# Swapping side chains on a minibinder for a Parabacteroides nucleotidyltransferase

The target is a nucleotidyltransferase family protein from Parabacteroides, or possibly one domain of it.

Target sequence: MKSLQEIIEILRIYKQETSTKYGIRKLGIFGSVARGEQTPNSDLDIFVDIQVPNPYILGDIHDDLEERTGYKIDLLRLRDNLNSLLYKNIQKDGILV

The binder is an 82-residue minibinder.

Starting sequence: SRKQEYAINTMKRVAEKVGLSPSIVDKFLAEGGARYVASLDKPPIDKIDPDRFNLVMYKFGKFIERKEGLKVNVFEVLPEVQ

The site spans a target helix carrying P55, Y56, H62 and the acidic D60, D63 and E66, plus strands and loops carrying D43, K72, D74, R77 and R79. All structures and outcomes here are a model's predictions, plausible but untested by experiment.

Each trial alters the parent, meaning the best design so far, and every swap is on the binder.

## Trial 1: P44M

Loop residue P44 only grazes target L86. Does P44M affect binding?

Result: It seems to, as predicted binding weakens. M44 packs against target L76 and L86 and makes a backbone hydrogen bond with target N83. These gains don't explain the decline, though proline's rigidity may have helped shape the loop.

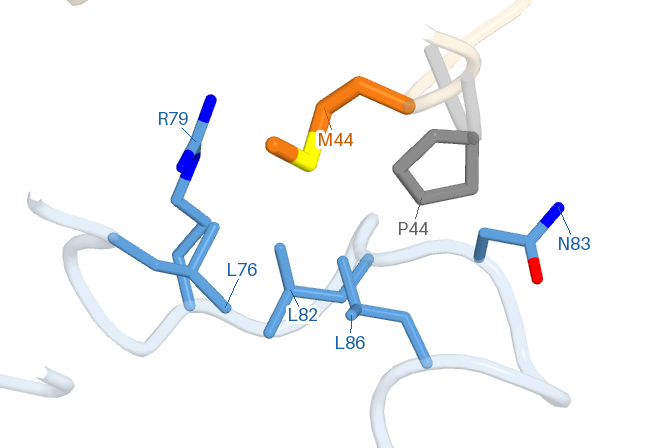
P44M near target L76, N83 and L86, with the old side chain gray, the new one orange and target residues blue. Throughout, dashed lines are the polar contacts of just the one model drawn; some don't hold up in repeat predictions, and the text doesn't count them.

## Trial 2: Y58F and F75K

Y58, on helix 4, lies against target Y56 and G59 and hydrogen-bonds to target D60 and D63. F75, on helix 5, covers target P55 and Y56. Do these swaps reduce binding?

Result: Yes, predicted binding falls sharply. F58 lacks the hydroxyl for those bonds and keeps only target G59, while K75 finds no lasting contact. Both losses probably matter, in unknown proportion.

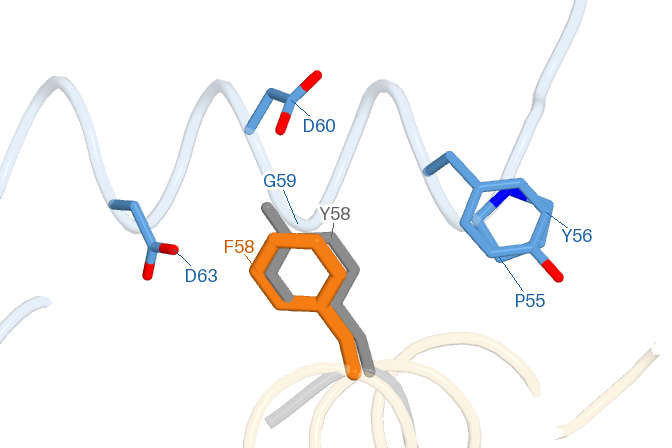
Y58F beside target Y56, G59, D60 and D63.

## Trial 3: Y36L and Y58G

Y36, on helix 3, rests on target H62 and hydrogen-bonds to target E66. Y58 spans target Y56, G59, D60 and D63. Do these swaps favour or disfavour binding?

Result: They strongly disfavour predicted binding, and the model cannot place the binder reliably. Removing both tyrosines likely costs packing and hydrogen bonds, and glycine may also loosen helix 4.

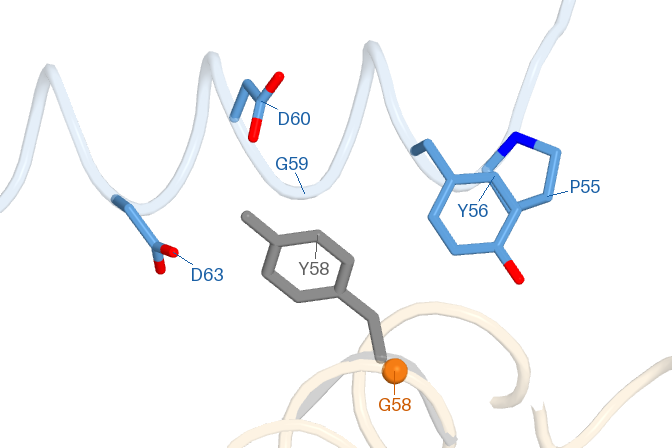
Y58G beside target Y56, G59, D60 and D63.

## Trial 4: Y36H and D51W

Y36 meets target H62 and E66. D51, on helix 4, forms salt bridges with target R77 and R79. Do these swaps change binding?

Result: They seem to: modelled binding is much weaker, with no dependable arrangement. Tryptophan puts neutral bulk where an acid paired with two arginines, a plausible cause, though the shorter H36 may contribute.

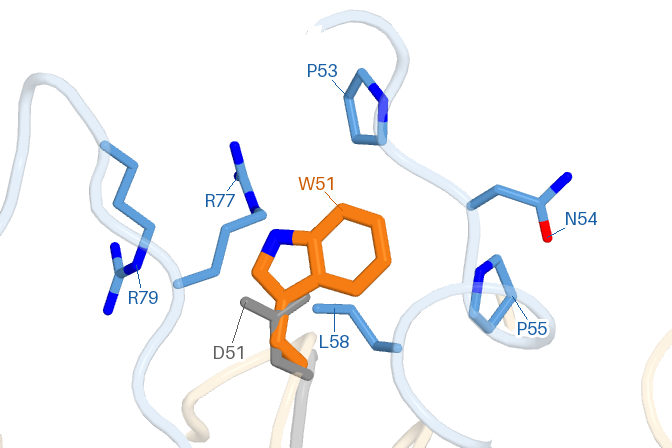
D51W near target R77 and R79.

## Trial 5: R35P and F75Y

R35, on helix 3, leans on target K72, and F75 sits on target P55 and Y56. Do these swaps reduce binding?

Result: Yes, they are predicted to. P35 hardly reaches target K72, and Y75 only brushes target Y56. Proline may distort the helix, and the added hydroxyl may fit poorly against the target's rings.

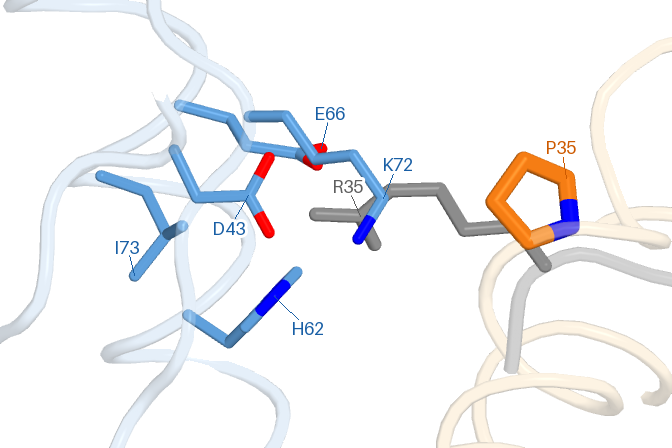
R35P near target E66 and K72.

## Trial 6: R52F and F75L

R52, on helix 4, forms a salt bridge with target D74, and F75 covers target P55 and Y56. Do these swaps help or hinder binding?

Result: They do neither in the model, so the parent stays. L75 keeps both contacts, suggesting that a nonpolar side chain here need not be aromatic. F52 just grazes target L75. Binder K59 gains contact with target H62, while binder K42 loses its bridge to target D43.

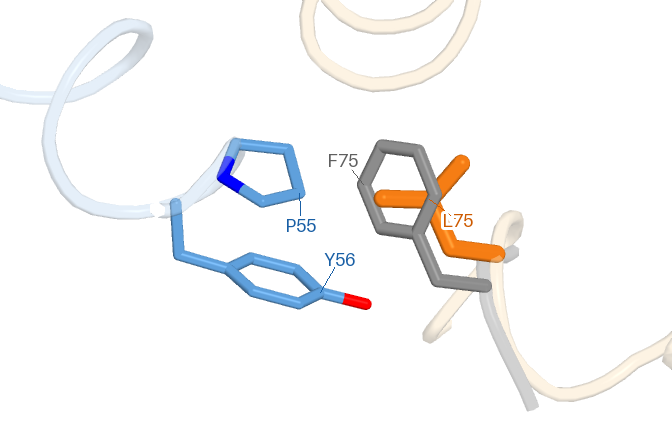
F75L against target P55 and Y56.

## Trial 7: D49E and Y58I

Loop residue D49 pairs with target R79, and Y58 meets target Y56, G59, D60 and D63. Do these swaps affect binding?

Result: They don't appear to change predicted strength, so the parent stays. The binder does shift: E49 loses the salt bridge, I58 settles on target P55 and L58, and binder I45 meets target F30, D45 and D74. This new packing may offset the losses, which include packing on target H62, K72 and R77.

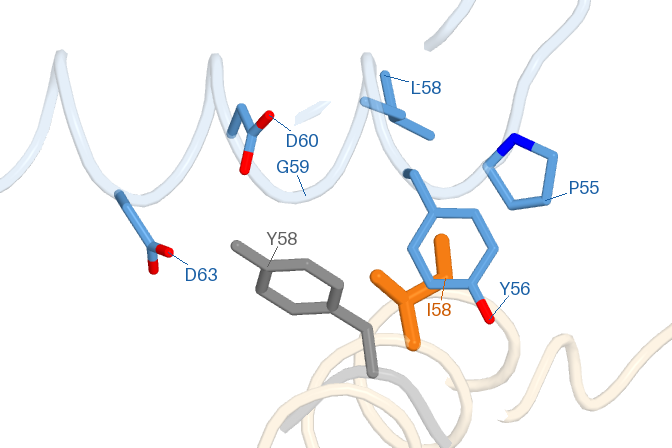
Y58I among target P55, Y56, L58 and D60.

## Trial 8: D51G and K59R

D51 bridges to target R77 and R79, and K59, also on helix 4, to target D63 and E66. Do these swaps reduce binding?

Result: Yes, greatly, according to the model, which finds no trustworthy placement. Arginine preserves the charge at 59, so suspicion falls on the lost acid at 51, though neither swap is tested alone.

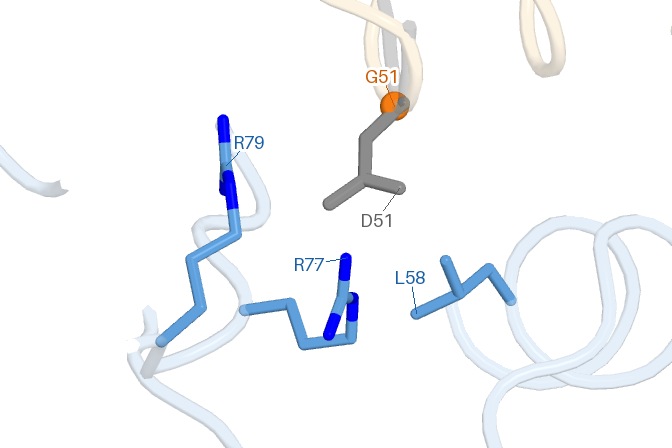
D51G near target L58, R77 and R79, with the variant overlaid on the parent's pose.

## Trial 9: P44L and K59I

P44 skims target L86, and K59 pairs with target D63 and E66. Do these swaps favour or disfavour binding?

Result: They disfavour predicted binding. L44 packs on target L76 and makes a backbone hydrogen bond with target N83, but I59 gives up both salt bridges and scarcely meets target H62. Binder R35 replaces K42 as the partner of target D43. As with P44M, extra loop contacts bring no net gain; losing the proline or the polar group at 59 could be responsible.

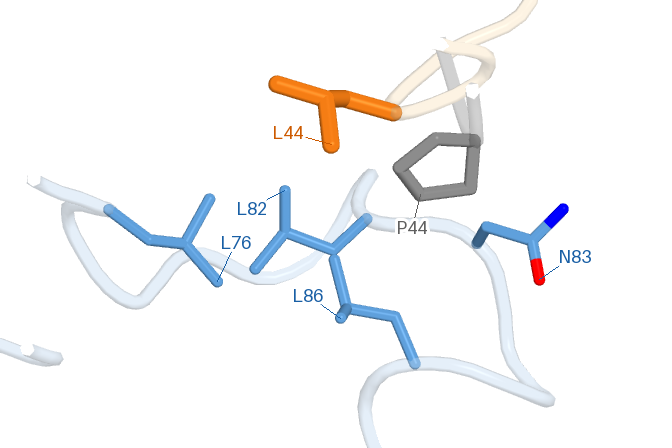
L44, from the P44L swap, near target L76, N83 and L86.

## Trial 10: F75N

F75 lies across target P55 and Y56. Does F75N alone affect binding?

Result: It seems to, since computed binding weakens. N75 makes only glancing contact with either residue. A small polar amide probably covers these rings less well than phenylalanine or leucine.

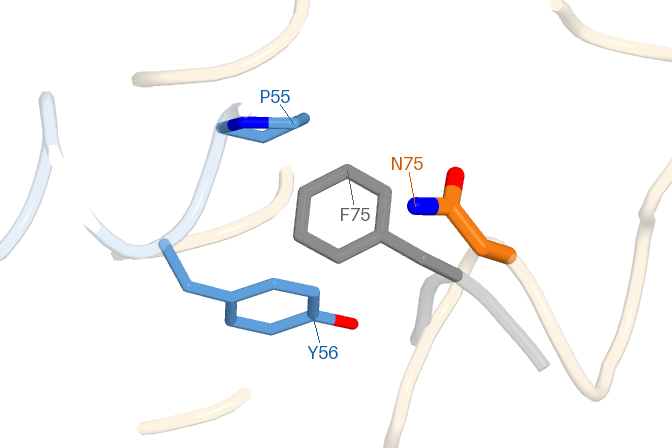
F75N beside target P55 and Y56.

## Trial 11: R52K and N54G

On helix 4, R52 pairs with target D74 and N54 rests on target P55. Do these swaps reduce binding?

Result: No, predicted binding holds, and the parent stays. K52 has no stable partner, G54 barely reaches target P55, and binder K42 loses its bridges to target D43 and D74. A new hydrogen bond from binder V74's backbone to target Y56 may compensate. R52 again looks replaceable.

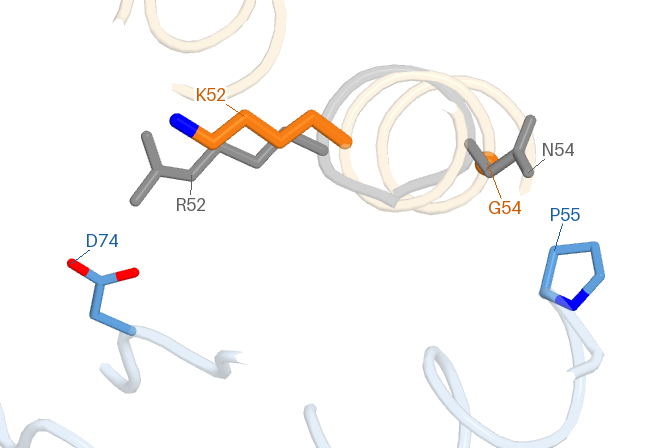
N54G and R52K near target P55 and D74.

## Trial 12: D49Y and L55T

D49 pairs with target R79, and L55, on helix 4, packs against target H62. Do these swaps help or hinder binding?

Result: They hinder it in the model. T55 keeps its contact, but Y49 finds none and the binder shifts. Binder Y36 leaves target H62, and D51 trades its packing and salt bridge with target R77 for a hydrogen bond to that residue's backbone. A weaker hold on the arginines is one possible cause.

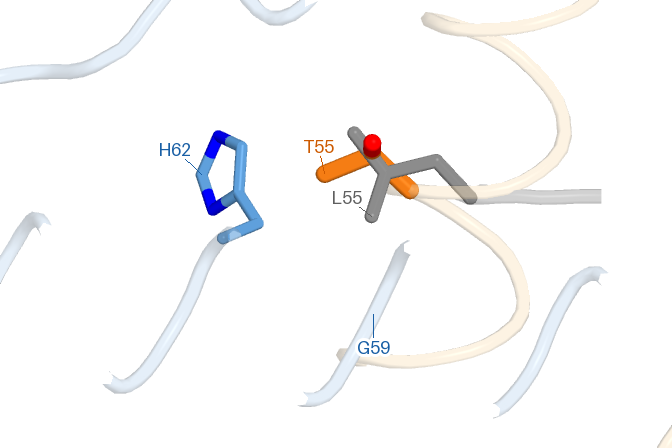
L55T beside target G59 and H62.

## Trial 13: P43Y and K47P

Neither P43 nor K47, both loop residues, has a lasting target contact. Do these swaps affect binding?

Result: They seem to: predicted binding improves, and this design becomes the parent. Y43 packs against target L86, while P47 stays out of contact. Binder K42 trades target D43 for D45 and packs on target D74, and binder K59 loses target E66. The new nonpolar contact is a likely contributor, but the swaps arrive together.

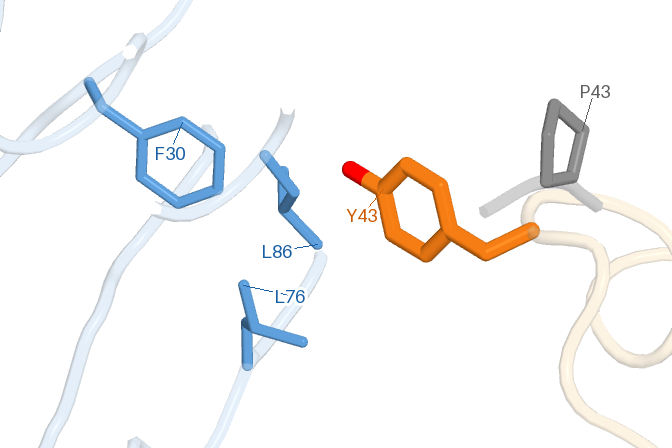
P43Y near target F30, L76 and L86.

## Trial 14: Y58N and F75W

In this parent, Y58 packs on target Y56 and G59 and hydrogen-bonds to target D60. F75 covers target P55 and Y56. Do these swaps reduce binding?

Result: Yes, the predicted drop is large. N58 only grazes target P55, and W75 keeps only target Y56. Thinner coverage of this helix probably outweighs a new salt bridge from binder K62 to target D63.

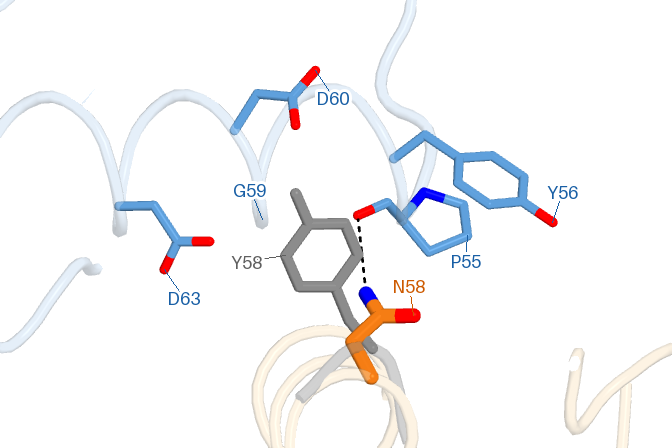
Y58N near target P55, Y56, G59 and D60.

## Trial 15: K59Q

K59 now forms a salt bridge with target D63 only. Does K59Q favour or disfavour binding?

Result: It favours predicted binding and is carried forward. Q59 hydrogen-bonds to target D63, and binder K62 takes over the salt bridge. Glutamine may keep a polar contact while letting the neighbouring lysine in, giving the acid two partners.

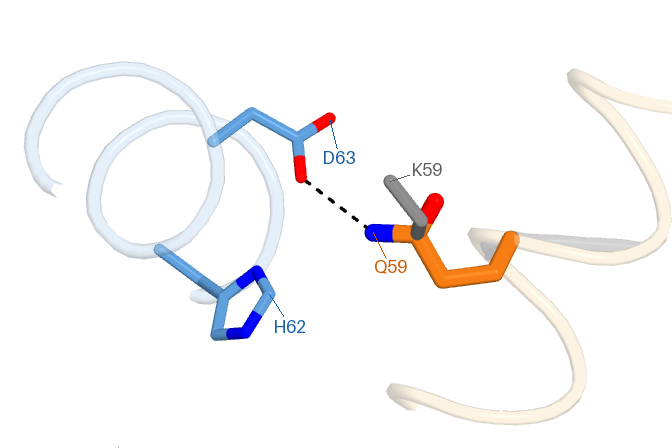
K59Q beside target H62 and D63.

## Trial 16: R35E and F75Y

R35 now bridges to target E66, hydrogen-bonds to the backbone of target I73, and packs on target K72 despite their like charges. F75 covers target P55 and Y56. Do these swaps affect binding?

Result: They seem to, with modelled binding much weaker. E35 pairs with target K72 but loses arginine's other contacts, and Y75 keeps only target P55. Relieving one repulsion may not repay those losses. F75Y also appears in trial 5's decline, so the reversed charge cannot take all the blame.

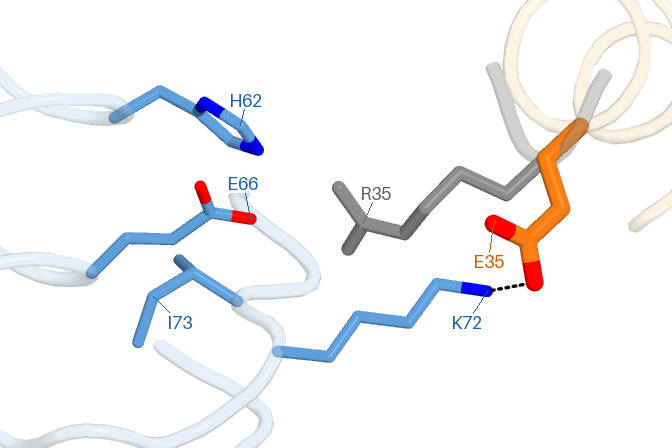
R35E near target E66, K72 and I73.

## Trial 17: D51P and Y58F

D51 packs on target L58 and R77 and bridges to target R77 and R79. Y58 meets target Y56, G59 and D60. Do these swaps reduce binding?

Result: Yes, predicted binding drops steeply, and the binder's position becomes uncertain. The pair removes both a charge and a hydroxyl, and proline may disturb helix 4. Every D51 replacement has fared this way, though always with a second swap.

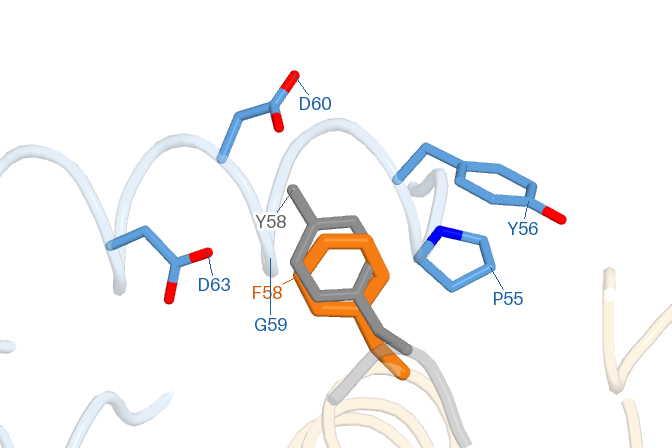
Y58F near target Y56, G59 and D60.

## Trial 18: M11A and V18I

M11 and V18, on helix 1, make no lasting target contact. Do these swaps favour or disfavour binding?

Result: They are predicted to do neither, so the parent stays. A11 and I18 also remain off the interface, which probably explains the tolerance.

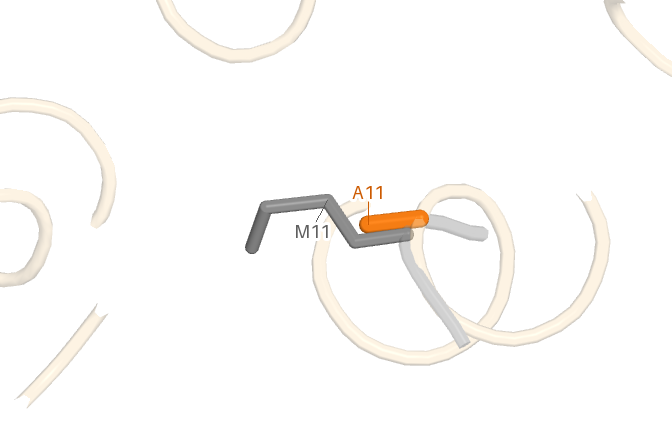
M11A, with no target residue near enough to draw.

## Trial 19: P47K and P79A

Neither P47, in a loop, nor P79, on helix 5, holds a steady target contact. Do these swaps affect binding?

Result: They seem to: predicted binding improves, and both are kept. Neither new residue gains a partner, so contacts don't explain it, though alanine may suit the helix better. Restoring K47 suggests that the proline from trial 13 is dispensable.

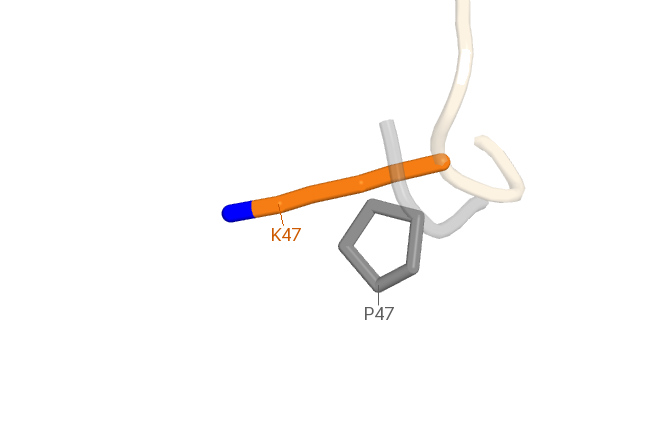
P47K, with no target residue near enough to draw.

## What this target wants from a binder

The best design comes from trial 19 and differs from the start by P43Y, K59Q and P79A. It is predicted to bind far better, with a confidently modelled interface.

Final sequence: SRKQEYAINTMKRVAEKVGLSPSIVDKFLAEGGARYVASLDKYPIDKIDPDRFNLVMYQFGKFIERKEGLKVNVFEVLAEVQ

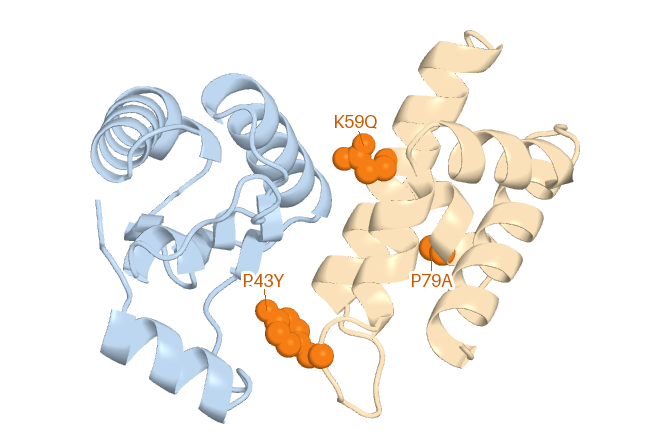
The final complex, with the target pale blue, the binder pale orange and side chains that differ from the start as orange spheres.

Along the target helix, the predictions favour a nonpolar side chain at binder position 75, phenylalanine or perhaps leucine, covering target P55 and Y56. They favour tyrosine at 58 to pack there and hydrogen-bond to target D60; isoleucine breaks even only in a shifted pose with a second swap. Binder Y36 and L55 cover target H62, while glutamine at 59 and lysine at 62 share target D63.

Elsewhere, they favour aspartate at 51 facing target R77 and R79, supported by D49, and arginine at 35 reaching target E66. In the binder's loop, K42 meets target D45 and D74, and tyrosine at 43 rests on target L86. Binder positions 52 and 54 appear more forgiving.

The predictions argue against removing the acid at 51, placing polar groups at 75, using glycine, asparagine or phenylalanine at 58, putting proline or glutamate at 35, and replacing P44 with methionine or leucine. Most of that evidence comes from paired swaps, so the individual cases against P44M and F75N are the clearest.